User: The target is a GNAT family N-acetyltransferase: MQDEKIIELTTERQWIAAFPVMNQLRTELSEEHYLSLLHEMRKEGYQLFALFAGETIVSLAGVSLRYNFYNKKHVFVYDLITDADQRSHGYGEKLLQYIHQWGKENGAELVALESGLQRKGAHRFYKEKLDYEITSYSFRKKL

The starting antibody Fv, numbered sequentially along its heavy (HC) and light (LC) chains, is: VH: QITLKESGPTLVKPTQTLTLTCTFSGFSLSTSNAFISWIRQPPGKALEWLALISPTGQQYNNPSLKSRLTVTKDTSKNQVVLTMTNMDPVDTATYYCARETPRIGTDYWGQGTLVTVSS VL: DIQMTQSPSSLSTSVGDRVTITCRASQGVGKFVAWYQQKPGKAPKLLIYEASKLASGVASRFSGSGSGTDFTFTISSLQPEDVATYFCQQYLLLPSTFGQGTKLEIK

Reply: Every structure and every effect on binding here is a computational prediction, not a measurement.

User: What does LC L93R do in the first round?

Reply: It scores above the starting design and becomes the running best. In CDR-L3, LC Leu93 touches only target Glu12. Arginine keeps that contact, reaches target Trp15 and His39, and hydrogen-bonds to the backbone of target Thr10. The longer reach seems to outweigh placing a positive charge near target Arg42.

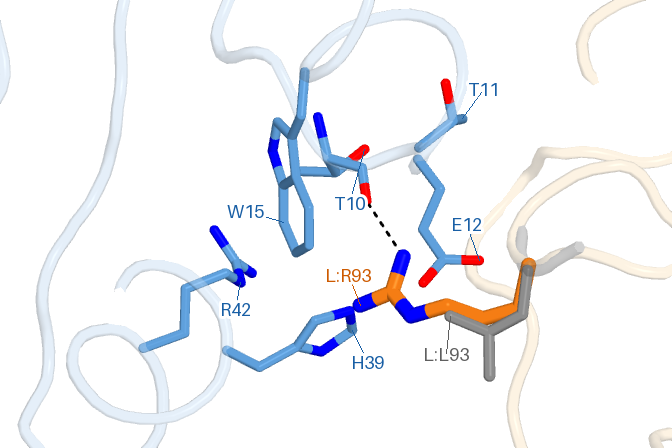
LC L93R, with the old side chain gray, the new one orange, and target residues including Glu12, Trp15 and His39 blue. The close-ups each come from a single predicted structure, whose polar contacts are dashed; the description keeps to bonds found in a majority of the models.

User: How about HC T56D + HC Q58S + LC K53Y?

Reply: This combination scores far below the running best and is dropped. In CDR-H2, HC Asp56 still lies against target Pro20 but brings a negative charge close to target Glu31. HC Ser58 replaces glutamine's packing against that glutamate with a hydrogen bond, while LC position 53 has no consistent contact either way. Charge repulsion is a plausible cause, though no substitution is isolated.

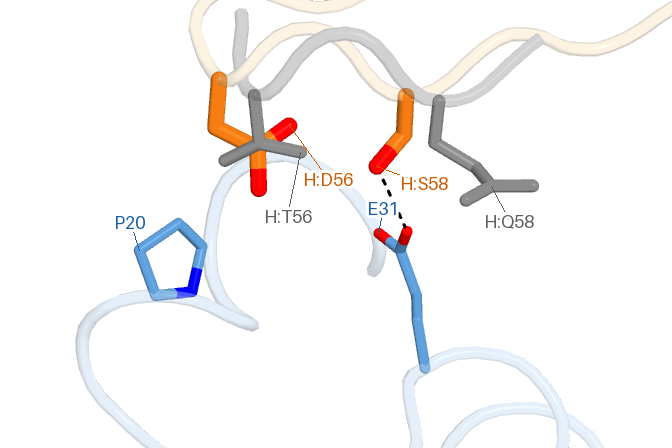
HC T56D + HC Q58S beside target Pro20 and Glu31.

User: What happens with HC F35W?

Reply: It is predicted to be deleterious, so HC Phe35 stays in CDR-H1. Both rings rest against target Arg13, Ile16 and Ala17, but surrounding contacts shift. Some appear, while HC Asn33 loses a hydrogen bond to the backbone of target Glu55 and HC Tyr60 leaves target Leu35. The bulkier ring may unsettle the fit around it.

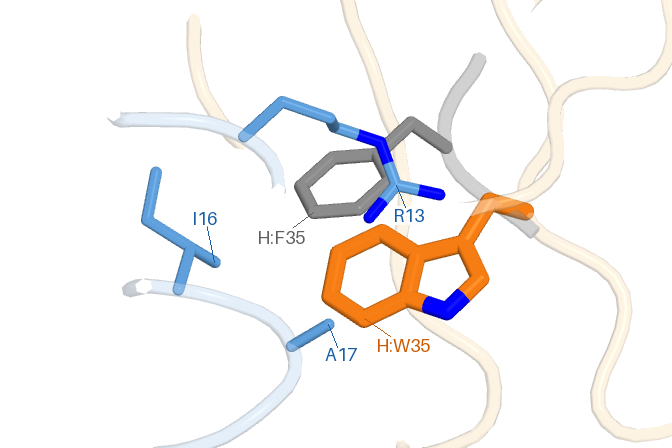
HC F35W with target Arg13, Ile16 and Ala17.

User: And HC S32T + HC R103L + LC G30L?

Reply: Together they score above the running best, and all are carried forward. In CDR-H3, HC Arg103 forms a salt bridge with target Glu55 and a hydrogen bond to the backbone of target Gly54, but sits near positively charged target Lys5. Leucine sheds both the bonds and the possible repulsion while staying against target Phe52. LC Leu30 adds a CDR-L1 contact with target Thr10, and HC position 32 remains unengaged. Charge relief and new packing could each contribute, but their effects cannot be separated here.

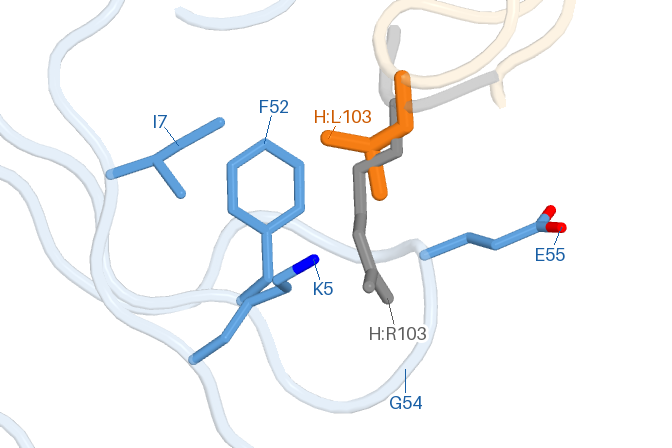
HC R103L near target Lys5, Phe52, Gly54 and Glu55.

User: What does LC R93H give?

Reply: A design that scores below the running best, so arginine is retained. Histidine only grazes target Glu12 and loses the contacts with target Thr10, Trp15 and His39. It is probably too short to span this patch.

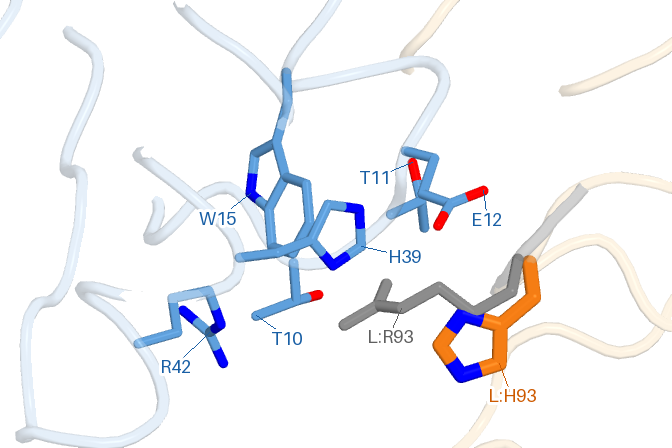
LC R93H with target Thr10, Glu12, Trp15 and His39.

User: How does HC L52D fare?

Reply: It is predicted to be neutral and is not adopted. HC Leu52, in CDR-H2, leans on target Arg13, and aspartate makes a salt bridge there instead. That arginine already pairs with HC Glu100 in the starting design, so another acid may only just repay the cost of shedding its bound water.

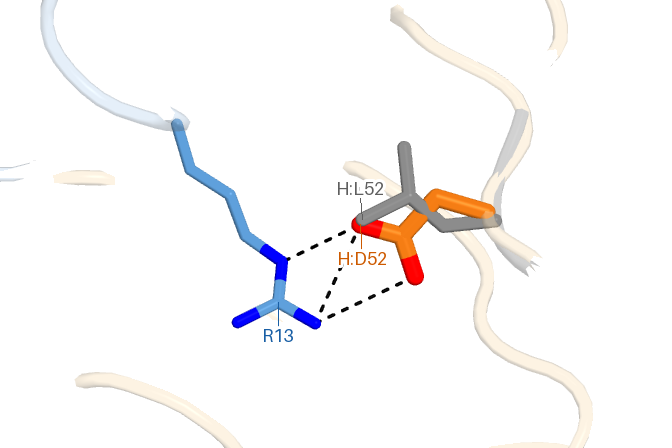
HC L52D next to target Arg13.

User: What about LC R93N?

Reply: This substitution scores below the running best and is discarded. Asparagine meets target Glu12 but misses target Thr10, Trp15 and His39. Leucine, histidine and asparagine all share that shortfall, which suggests that arginine's length and hydrogen-bonding tip suit this site.

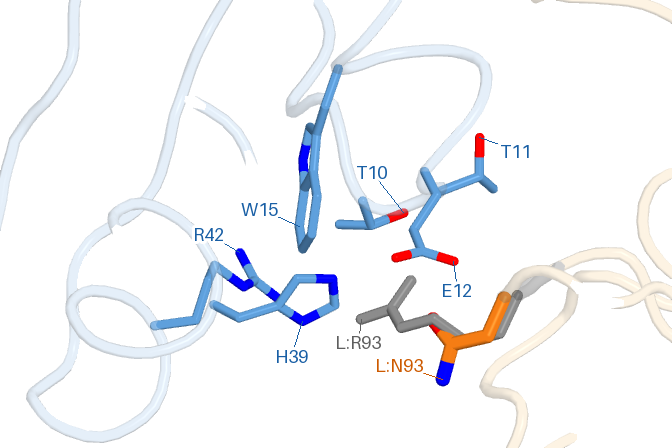
LC R93N with target Thr10, Glu12, Trp15 and His39.

User: What comes of HC L29M + HC Q58F + LC L30S?

Reply: The set scores about level with the running best, which stands. HC Gln58 touches target Glu31, and phenylalanine extends to target Ile16 and Leu35 as well. However, HC Tyr60 loses its contacts with those same residues, so one ring seems simply to replace another. LC Ser30 gives up target Thr10, and HC position 29 has no lasting contact in either form.

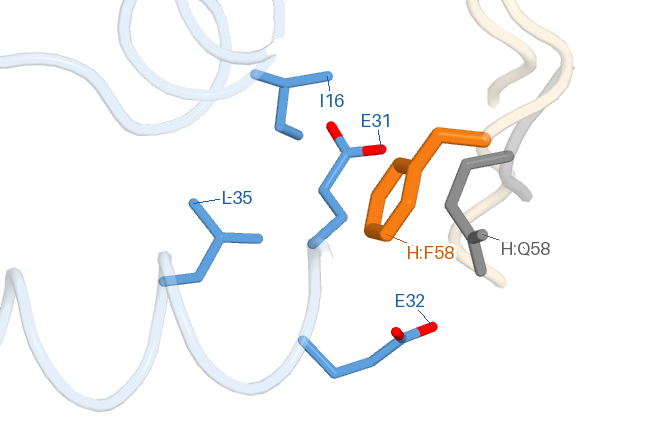
HC Q58F among target Ile16, Glu31 and Leu35.

User: And LC L94E?

Reply: It is predicted to be deleterious, and leucine stays. This CDR-L3 position keeps its backbone hydrogen bond to target Glu12. Glutamate gains a salt bridge with target Arg13 but also presses against negatively charged target Glu12. Repulsion from one neighbor may outweigh attraction to the other.

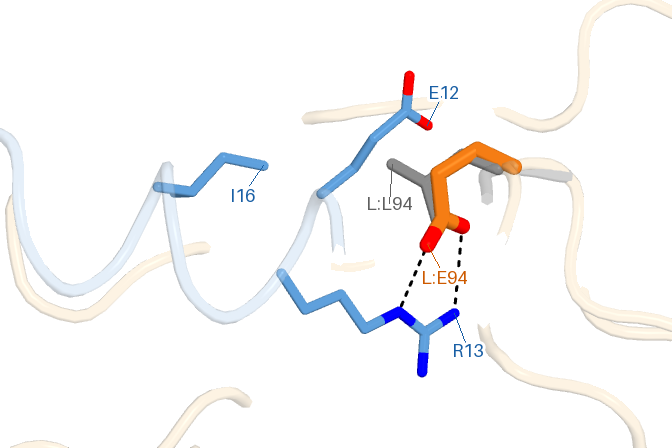
LC L94E beside target Glu12 and Arg13.

User: What is the effect of LC L30N?

Reply: The prediction is neutral, leaving the running best in place. Asparagine loses leucine's contact with target Thr10 at no evident cost. That hints that the earlier gain involving LC G30L owes little to this contact.

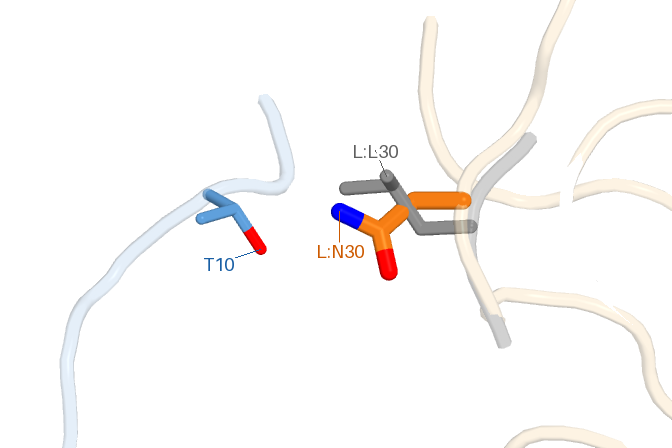
LC L30N near target Thr10.

User: How about LC F32Y?

Reply: It scores about the same as the running best and is not kept. LC Phe32, in CDR-L1, sits against target Thr11. Tyrosine preserves this and adds packing and a hydrogen bond with target Thr10. Its hydroxyl may merely exchange a bond to water for a similar one to the target.

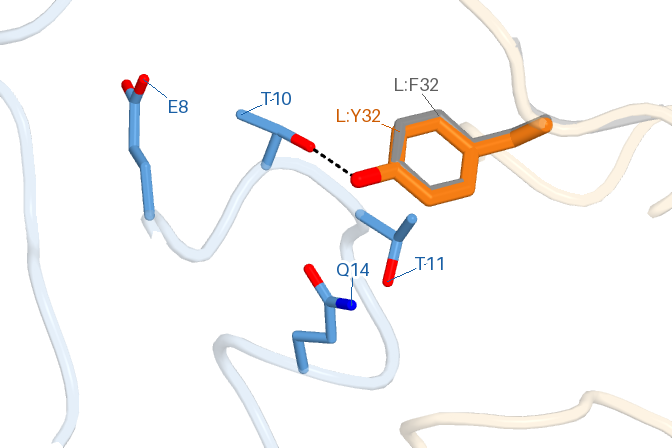
LC F32Y with target Thr10 and Thr11.

User: What does HC Y60S do?

Reply: It scores below the running best, so tyrosine remains in CDR-H2. HC Tyr60 covers target Ile16 and Leu35 and hydrogen-bonds to target Glu31, whereas serine only brushes target Ile16. Uncovering this hydrophobic patch and losing the bond probably account for the drop.

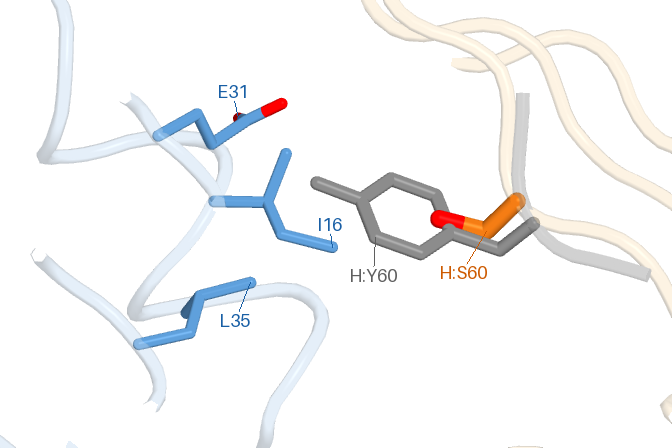
HC Y60S with target Ile16, Glu31 and Leu35.

User: And a round with HC P55L?

Reply: It is predicted to be beneficial and joins the running best. HC Pro55, in CDR-H2, has no stable partner, while leucine reaches target Pro20. Nearby, CDR-H1 engages: the HC Thr31 backbone hydrogen-bonds to target Thr56, HC Thr32 meets target Glu55, and HC Asn33 bonds to the backbone of target Ile57. In exchange, HC Leu52 leaves target Arg13 and HC Thr56 leaves target Pro20. Besides adding a hydrophobic contact, replacing the rigid proline may let both loops settle differently.

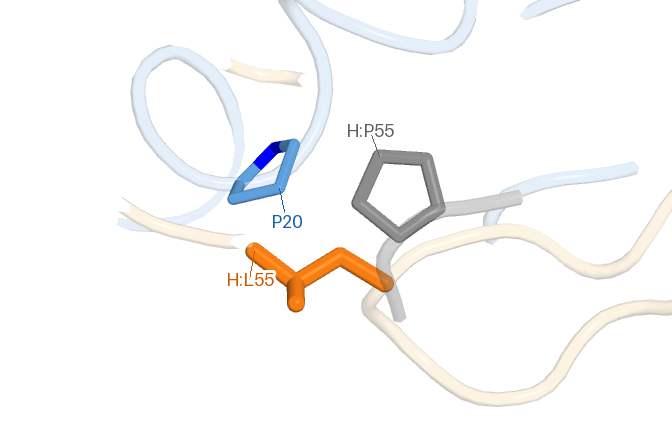
HC P55L beside target Pro20.

User: What happens with HC P102H?

Reply: The design scores below the running best, and proline is kept. In CDR-H3, HC Pro102 nestles against target Gln14, Ala17 and Phe52, with a backbone hydrogen bond to that glutamine. Histidine keeps the packing and reaches target Arg13, but the hydrogen bond and the newly gained CDR-H1 contacts disappear. The larger ring may shift how the heavy chain sits.

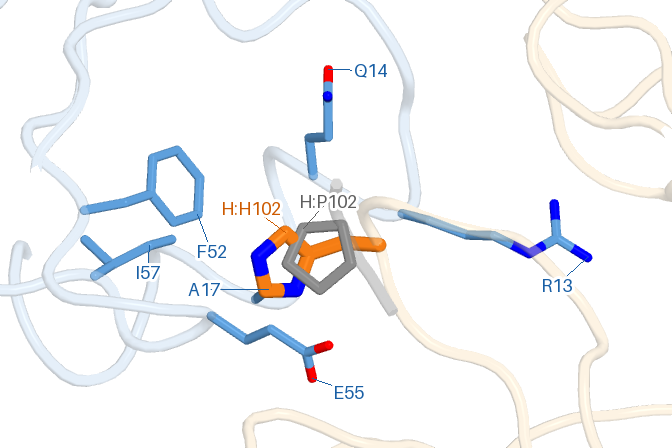
HC P102H among target Arg13, Gln14, Ala17 and Phe52.

User: How does LC Y91Q fare?

Reply: It is predicted to be neutral and is not carried forward. Either side chain at this CDR-L3 position only skims target Thr11 and Arg13, so little seems to depend on it. HC Thr32 also loses its contact with target Glu55 without a clear penalty.

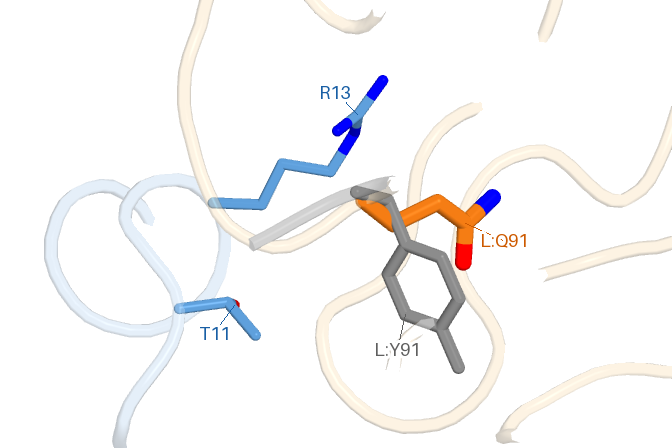
LC Y91Q near target Thr11 and Arg13.

User: Which design is best overall?

Reply: The one carrying HC S32T + HC P55L + HC R103L + LC G30L + LC L93R. It scores far above the start, and its interface is confidently predicted.

Its sequence is: VH: QITLKESGPTLVKPTQTLTLTCTFSGFSLSTTNAFISWIRQPPGKALEWLALISLTGQQYNNPSLKSRLTVTKDTSKNQVVLTMTNMDPVDTATYYCARETPLIGTDYWGQGTLVTVSS VL: DIQMTQSPSSLSTSVGDRVTITCRASQGVLKFVAWYQQKPGKAPKLLIYEASKLASGVASRFSGSGSGTDFTFTISSLQPEDVATYFCQQYLRLPSTFGQGTKLEIK

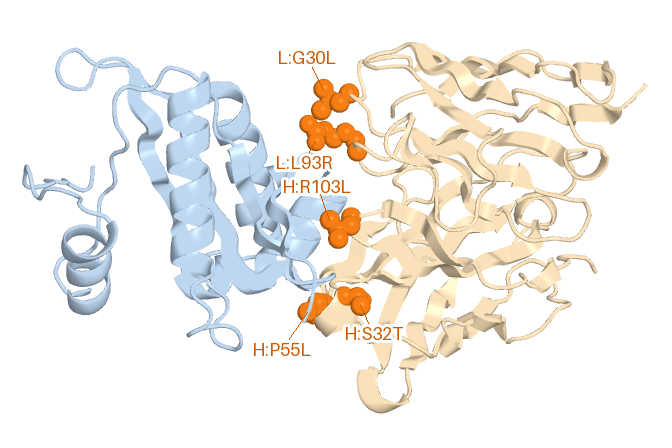
The final complex, with the target pale blue, the binder pale orange and the substituted side chains as orange spheres.

User: What does this target want from a binder?

Reply: The predictions favor a long arginine at LC 93, reaching across target Glu12, Trp15 and His39. On the heavy chain, they favor closely fitting rings and nonpolar side chains: HC Phe35 against target Arg13, Ile16 and Ala17, HC Tyr60 over target Ile16 and Leu35, HC Leu55 on target Pro20, and compact HC Pro102 by target Gln14 and Phe52. HC Leu103 also fits beside target Phe52, though its benefit is seen only in combination.

The modelled interface also retains the salt bridge from HC Glu100 to target Arg13 and the backbone hydrogen bonds from LC Leu92 and Leu94 to target Glu12, although no round isolates their value.

The predictions argue against shortening LC 93 or HC 60, enlarging HC 35 or HC 102, and placing an acid beside target Glu12 or, less certainly, target Glu31. An extra salt bridge or hydrogen bond, as at HC 52 or LC 32, is not enough by itself to improve predicted binding.